Researcher: The target is archaeal 50S ribosomal protein L14e: MTAIETGRVCIKTRGRNAGKYCIITETIDDNYVTITGPKALNKIKTKKCNIDHLALTGKKLDIKDKATEKDVEEAIESANLTDTFKQGLKL

The starting binder is a nanobody: DVQLVESGGGVVQPGGSLRLSCVASGYNSSIPIAGWYRQAPGKEREKVAHIKSDGTTYYADSAKGRFTISRDESKNTVYLQMNSLRPEDTAAYYCRALDLYELYFYWGQGTLVTVSS

Computed backbone of the complex, before any changes:
């Protein structure tokens, strides 16, 4: 199954960014993580996020804690997910 | 494994109502987006409506004002309430949702709606 951890691909479920993909870059505590879109792909800047506002996916990128937005972008491209992140949820 | 199971189809007269249900099994979290499509005989499958986890909705022009999509957060269930049904609404109705494991959209097997005098 999926877990809250660095590299986890998630979907924002609340707020103005609902429907956008993001990556967990750091676990802060039981309730909060750091995420990024990254900004270059979908305008979500690196920021603190409540875990309850995330849907976890089965995809995990191989990145280190506190990876830069550039490193995250490269990992997304290597996983063939760049268009997915740019487009967001399109049914 | 994630499955979508549609139900609620049947035969109704014009002007009647039906409520379709789509149950998504294998999810432990909110479905980020799900929707209803339909395919009439000899036609291409077309979107009818979708709903996101934050409750925002979309309706095709053919559905606006007559159909309502909704969700039950506690049951991973998506509904399509269809009112003022017309013969041209006759179609197989399919649920579609995102597979969170593989990040692709998948279909249910469909439920048949027939609107006739």
């Amino acid at each position: 199954m999926t877990a809250i951890e660095t590299g986890r691909v998630c979907i924002k479920t609340r707020g103005r960014n609902a429907g956008k993909y993001c990556i967990i870059t750091e676990t802060i505590d039981d309730n909060y993580v750091t995420i990024t879109g990254p900004k270059a792909l979908n305008k979500i800047k690196t920021k603190k996020c409540n875990i309850d506002h995330l849907a976890l996916t089965g995809k995990k990128l191989d990145i280190k804690d506190k990876a830069t937005e550039k490193d995250v972008e490269e990992a997304i491209e290597s996983a063939n997910l760049t268009d997915t992140f740019k487009q967001g949820l399109k049914l | 494994d994630v499955q979508l199971v549609e139900s609620g189809g049947g035969v109704v007269q014009p002007g009647g109502s039906l409520r379709l249900s789509c149950v998504a099994s294998g999810y432990n979290s909110s479905i980020p987006i799900a929707g209803w499509y339909r395919q009439a005989p000899g036609k291409e499958r077309e979107k009818v409506a979708h709903i996101k986890s934050d409750g925002t909705t979309y309706y095709a022009d053919s559905a606006k004002g007559r159909f309502t999509i909704s969700r039950d957060e506690s049951k991973n269930t998506v509904y399509l309430q269809m009112n003022s049904l017309r013969p041209e609404d006759t179609a197989a109705y399919y649920c579609r949702a995102l597979d969170l494991y593989e990040l692709y959209f998948y279909w249910g097997q469909g439920t048949l709606v027939t609107v006739s005098s």

Where do they meet?

Modeller: The structures and outcomes here all come from a model and remain unconfirmed by measurement. Numbering is sequential along each chain, without an antibody scheme.

Target L91, the C-terminal residue, is surrounded by binder I33, K47, H50, R96 and F105, while framework Y37 and K47 hydrogen-bond to its backbone. Binder P32 rests on target I11, and binder S53 on target T13. CDR3 covers target Y21 and the loop from T57 to K59. Each mutant is compared with its parent sequence, the best design so far.

Researcher: What do binder changes D54T, L98Q and F105K do?

Modeller: Predicted affinity decreases sharply, and the mutant has no reliable placement. Binder D54 and L98 only graze the target, but F105 lies against target K90 and L91. Lysine there may sacrifice hydrophobic contact and repel K90, though its effect is not isolated.

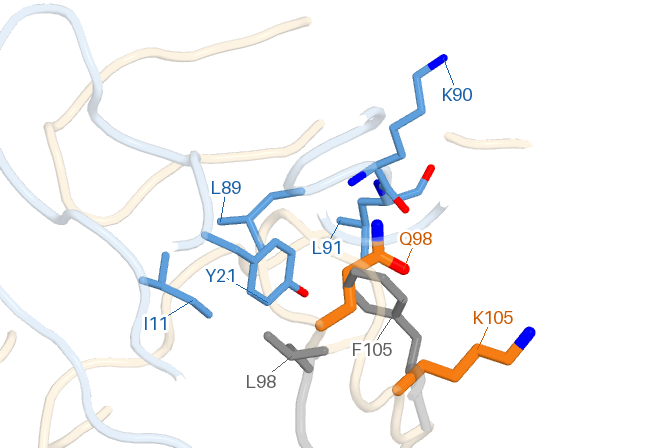
Binder F105K and L98Q near target I11, Y21 and L89 to L91, with old side chains gray, new ones orange and target residues blue. Throughout, dashed lines are the polar contacts of just the one model drawn; the text counts only contacts that most of the models share.

Researcher: And D54K, Y101F and L103F?

Modeller: This mutant comes out far behind in the prediction, its position uncertain. Binder L103 sits against target Y21, T57 and K59, where a rigid ring may fit poorly. The charge reversal at binder 54 could also contribute.

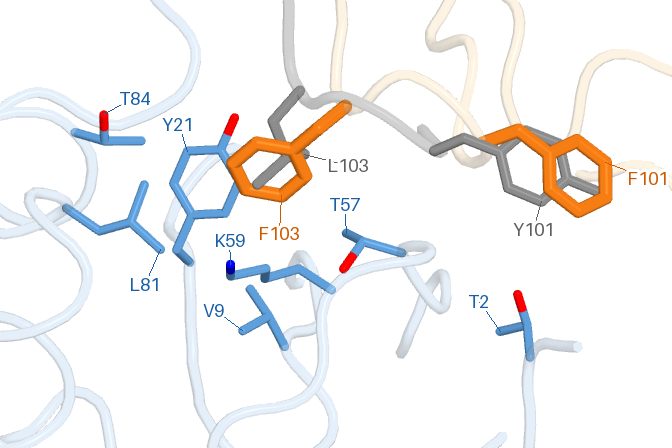
Binder L103F and Y101F near target T2, Y21, T57 and K59.

Researcher: What about A34T alone?

Modeller: It is predicted to impair binding severely, leaving no dependable complex. A34 in CDR1 only brushes target L91, so contacts explain little. Branched threonine may crowd the nanobody's own structure.

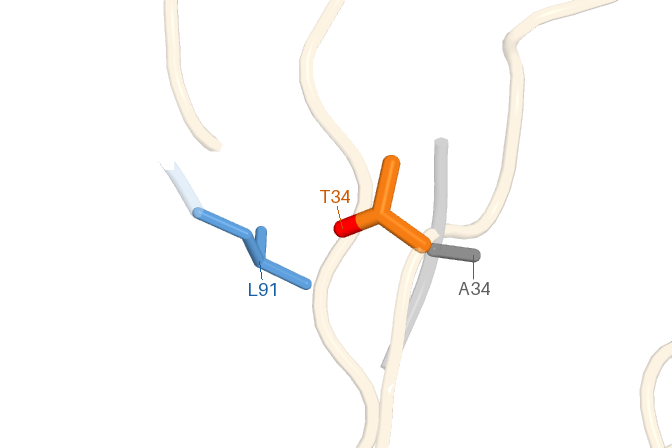
Binder A34T beside target L91.

Researcher: Suppose A34T comes with I33F and L100F.

Modeller: The modelled interface deteriorates badly and becomes ill-defined. In the parent sequence, I33 meets target L89 and L91, while L100 rests on target T57 and shares a backbone hydrogen bond with target G58. A34T could account for the loss, so neither phenylalanine can be judged.

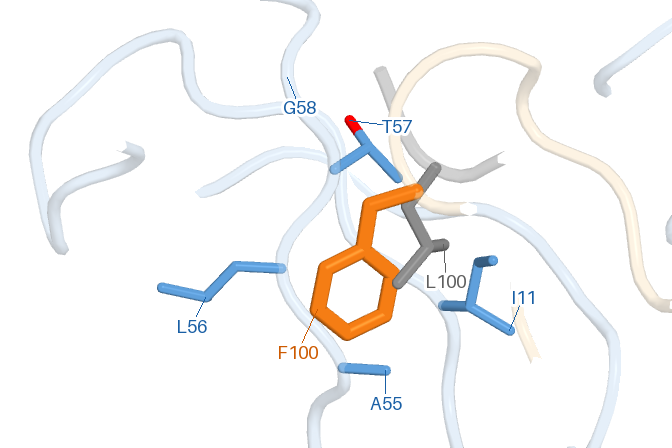
Binder L100F near target I11 and A55 to G58.

Researcher: How does L103H fare?

Modeller: Predicted affinity decreases steeply, with no settled binding mode. Histidine is flatter and more polar than leucine, and probably suits the surface at target Y21, T57 and K59 less well.

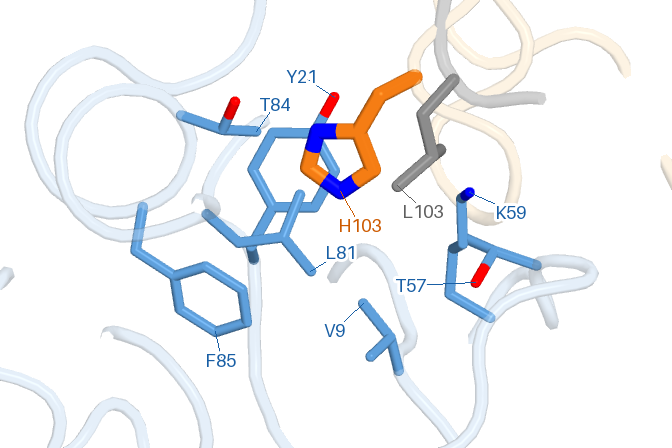
Binder L103H among target V9, Y21, T57 and K59.

Researcher: And I33K, L100N and L103F together?

Modeller: They come out far behind in the prediction, without a trustworthy placement. Charged or polar groups replace hydrophobic ones facing target L89, L91 and T57. Burying them is likely costly, and L103F may add to that.

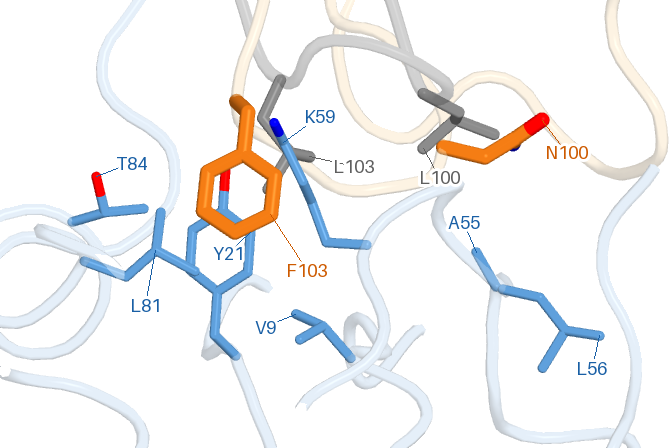
Binder L103F and L100N near target Y21, A55, L56 and K59.

Researcher: What does Y101V do?

Modeller: It is predicted to impair binding, and the docking becomes uncertain. Binder Y101 only skims target M1, G58 and K59, so the contacts do not explain why the smaller valine does worse.

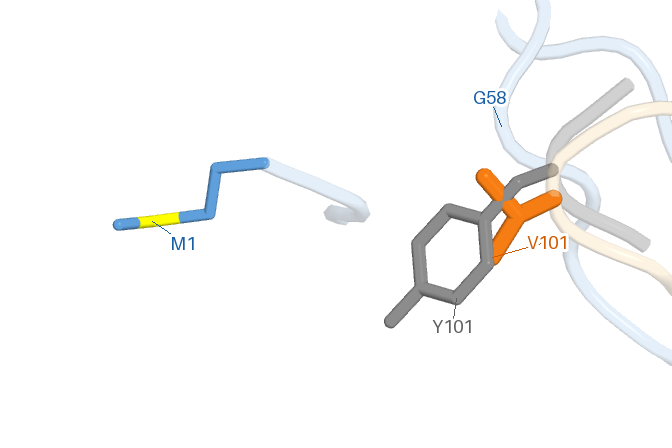
Binder Y101V beside target M1 and G58.

Researcher: And L103W?

Modeller: The modelled interface deteriorates greatly, leaving no clear arrangement. Tryptophan may be too bulky for leucine's place against target Y21, T57 and K59. With L103H, this suggests that shape matters alongside hydrophobicity.

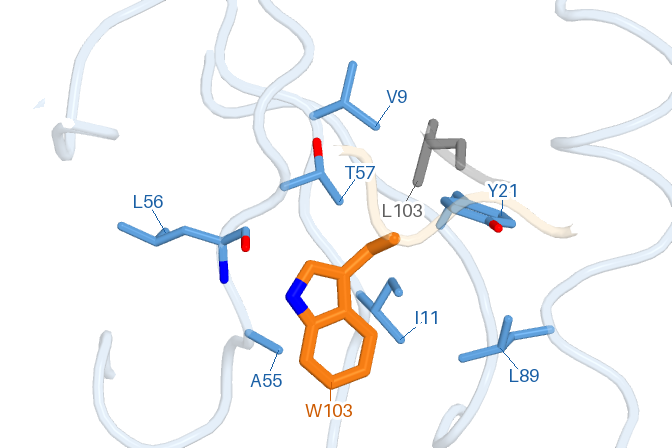
Binder L103W near target V9, I11, Y21 and T57.

Researcher: What follows from L100R, Y101M and E102Q?

Modeller: A large decrease in predicted affinity, with the binder's position unresolved. CDR3 loses its leucine on target T57, its tyrosine near target G58 and a negative charge near target K59. A more positive loop may suit that lysine poorly.

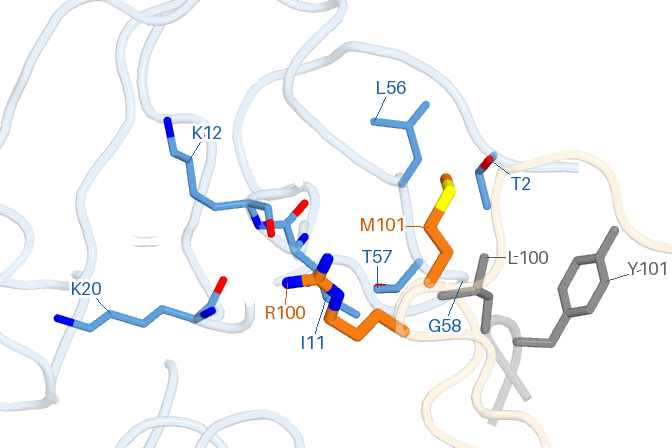
Binder L100R and Y101M near target T2, L56, T57 and G58.

Researcher: What about D54N?

Modeller: Predicted affinity increases greatly. D54 in CDR2 merely grazes target T13 and A18, whereas asparagine settles against target R14 and A18 and hydrogen-bonds to the backbone of target G15. The neutral amide is probably easier to bury, and it can donate hydrogen bonds. D54N enters the parent sequence.

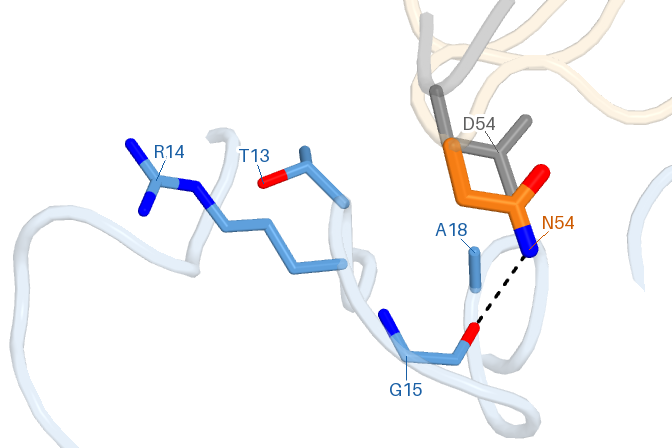
Binder D54N with target T13, R14, G15 and A18.

Researcher: How do S30R, S53N and F105W fare on that background?

Modeller: Far behind in the prediction, with no convincing complex. Binder S30 hardly reaches target A55, but binder S53 hydrogen-bonds to target T13's backbone, and F105 contacts target K90 and L91. Every replacement is larger, so crowding is plausible at any of them.

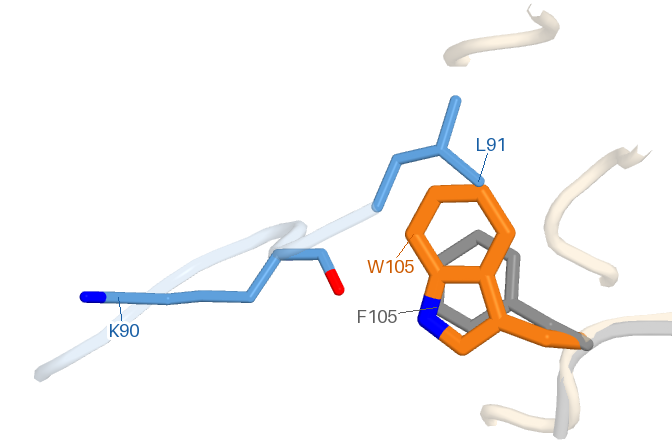
Binder F105W beside target K90 and L91.

Researcher: And A34T, S53N and L100F?

Modeller: They are predicted to impair binding heavily, and the placement is unreliable. The parent sequence's hydrogen bonds to target T13 and G58 may be disturbed, but A34T, already harmful alone, is the simplest suspect.

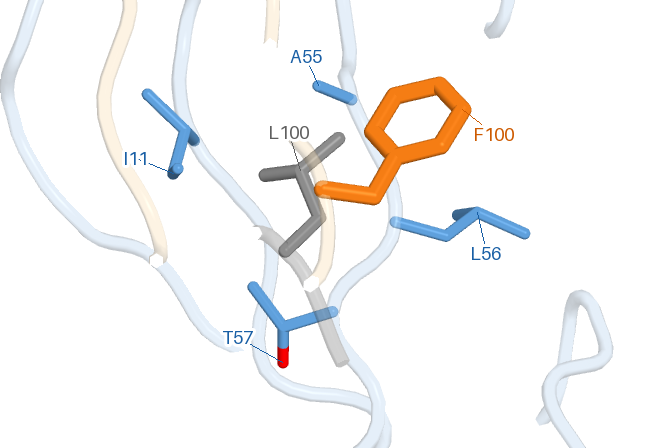
Binder L100F near target I11, A55, L56 and T57.

Researcher: What about S30N, R96P and Y101H?

Modeller: The modelled interface deteriorates severely and loses definition. In the parent sequence, R96 leans on target L91 and Y101 on target G58. Proline removes a long side chain and may distort the base of CDR3, though the changes cannot be separated.

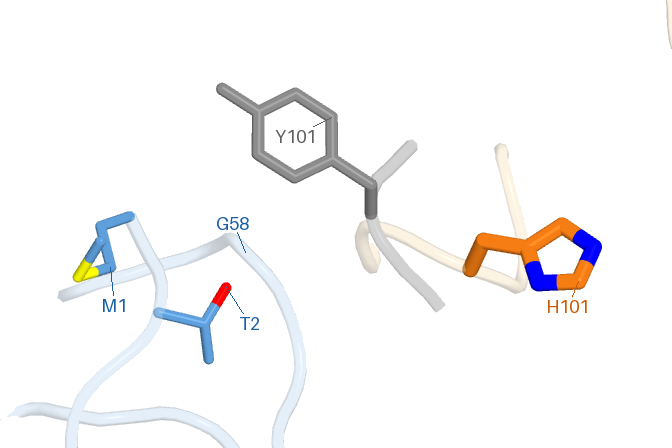
Binder Y101H near target M1, T2 and G58.

Researcher: And R96K, L103F and F105L?

Modeller: Predicted affinity decreases sharply, with no secure docking. These changes preserve charge or hydrophobicity but reshape the side chains meeting target L91, Y21 and K90. Similar chemistry apparently does not guarantee a similar fit.

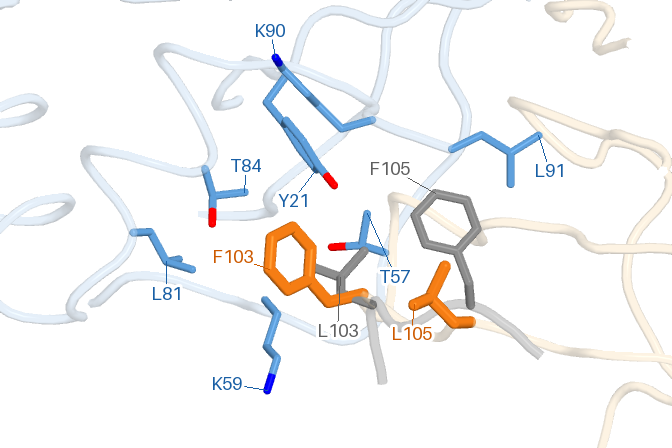
Binder L103F and F105L near target Y21, T57, K59, K90 and L91.

Researcher: What do I31M, I33F and K52F do?

Modeller: They come out far ahead in the prediction, and all join the parent sequence. Binder K52 only brushes target A18, while F52 nestles against target I11, T13, A55 and L91. Covering this largely nonpolar patch plausibly drives the gain, though no mutant isolates it. Binder F33 retains the contacts with target L89 and L91, and binder 31 makes no lasting contact either way.

The nanobody also shifts. Its P32 moves from target I11 to T57, its K47 settles on target L91, and its N54 hydrogen-bonds to target T13. Binder Y37 and S53 lose their hydrogen bonds to the target backbone.

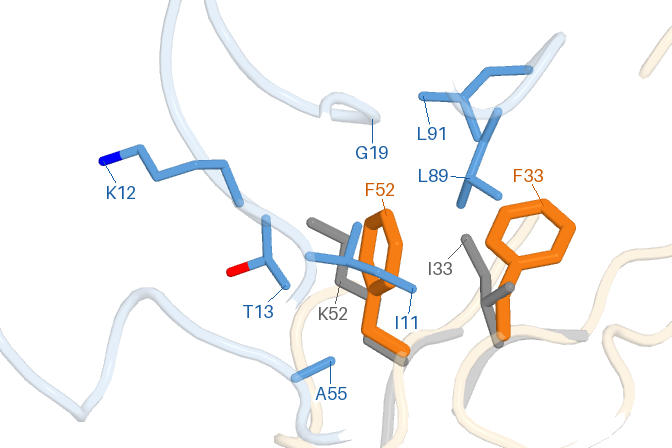
Binder K52F and I33F with target I11, T13, A55, L89 and L91.

Researcher: What does L100F do by itself?

Modeller: Predicted affinity is essentially unchanged, so leucine stays. Both residues contact target T2, T57 and G58 and keep the backbone hydrogen bond to G58, which may explain the tolerance. A salt bridge appears between binder E102 and target K59 without a net gain.

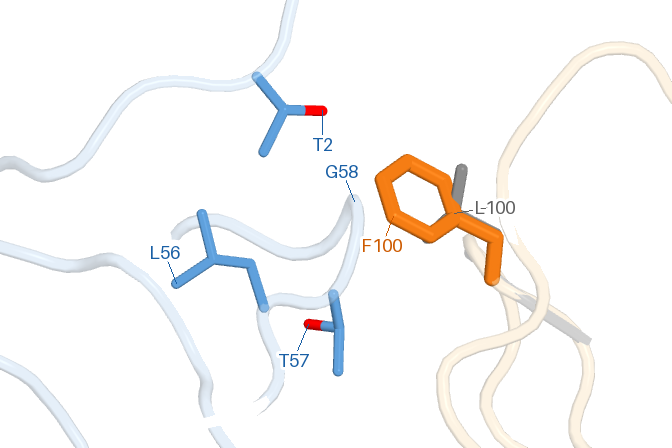
Binder L100F with target T2, L56, T57 and G58.

Researcher: And P32V, S53N and F105W?

Modeller: The modelled interface improves, making this mutant the parent sequence. Binder V32 contacts target I11, where proline met target T57. Binder N53 hydrogen-bonds to the backbone of target L56, which the shorter serine scarcely reached. W105, like the phenylalanine before it, rests on target L89.

Binder N54 trades packing on target T13 for A55, and binder Y101 and L103 gain contacts with target K59, while L100 stops packing against target G58. S53N and F105W both appeared in a poor mutant earlier, so their value may depend on the shifted pose or the accompanying changes.

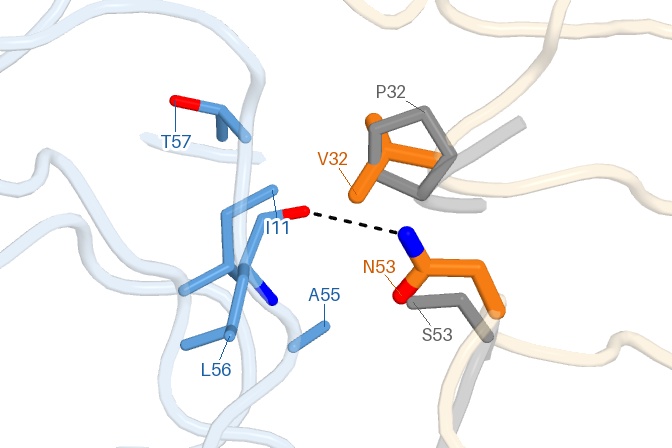
Binder P32V and S53N with target I11, A55, L56 and T57.

Researcher: What about N53Y, L100F and Y101W?

Modeller: They are predicted to impair binding. Binder Y53 loses the hydrogen bond to target L56. Binder W101 still lies on target G58 but lacks the hydrogen bonds to target M1 and K59. F100 keeps leucine's contacts, adds packing on target G58 and was neutral alone, so the lost bonds are the likelier cause.

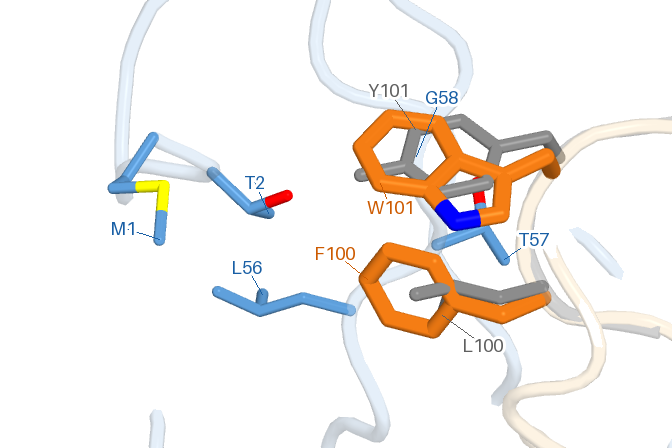
Binder L100F and Y101W with target M1, T2, T57 and G58.

Researcher: Which design is best overall?

Modeller: The one carrying I31M, P32V, I33F, K52F, S53N, D54N and F105W comes out far ahead of the start in the prediction, with a confidently modelled interface: DVQLVESGGGVVQPGGSLRLSCVASGYNSSMVFAGWYRQAPGKEREKVAHIFNNGTTYYADSAKGRFTISRDESKNTVYLQMNSLRPEDTAAYYCRALDLYELYWYWGQGTLVTVSS

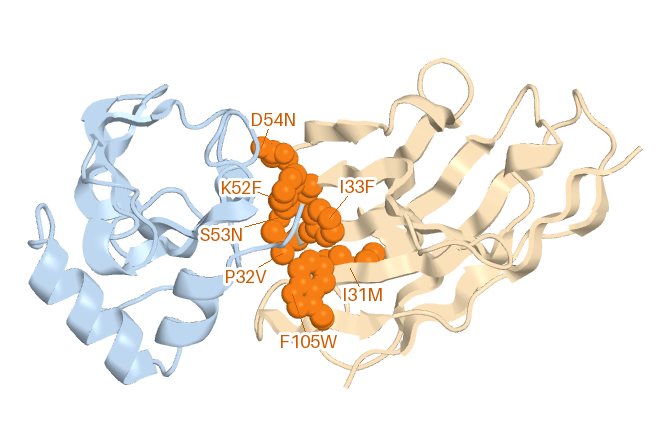
The final complex, with the target pale blue, the binder pale orange and side chains differing from the start as orange spheres.

Researcher: What does this target want from a binder?

Modeller: The predictions favor hydrophobic cover for target I11, A55, L89 and L91, supplied by binder V32 and the aromatics F33, F52 and W105. Beside these, they favor neutral amides: binder N53 bonds to the backbone of target L56, and binder N54 to target T13 and the backbone of target D52 and L54. Framework K47 holds the backbone of target L91.

In CDR3, they favor leucine at 103 against target Y21, T57 and K59, and tyrosine at 101 reaching target M1, with binder E102 pairing with target K59. Binder 100 accepts leucine or phenylalanine, both keeping the backbone bond to target G58.

They disfavor binder changes to threonine at 34, histidine or tryptophan at 103, and valine at 101. Positive charges at binder 33, 54, 100 or 105 also look unpromising, though that evidence comes only from combined changes.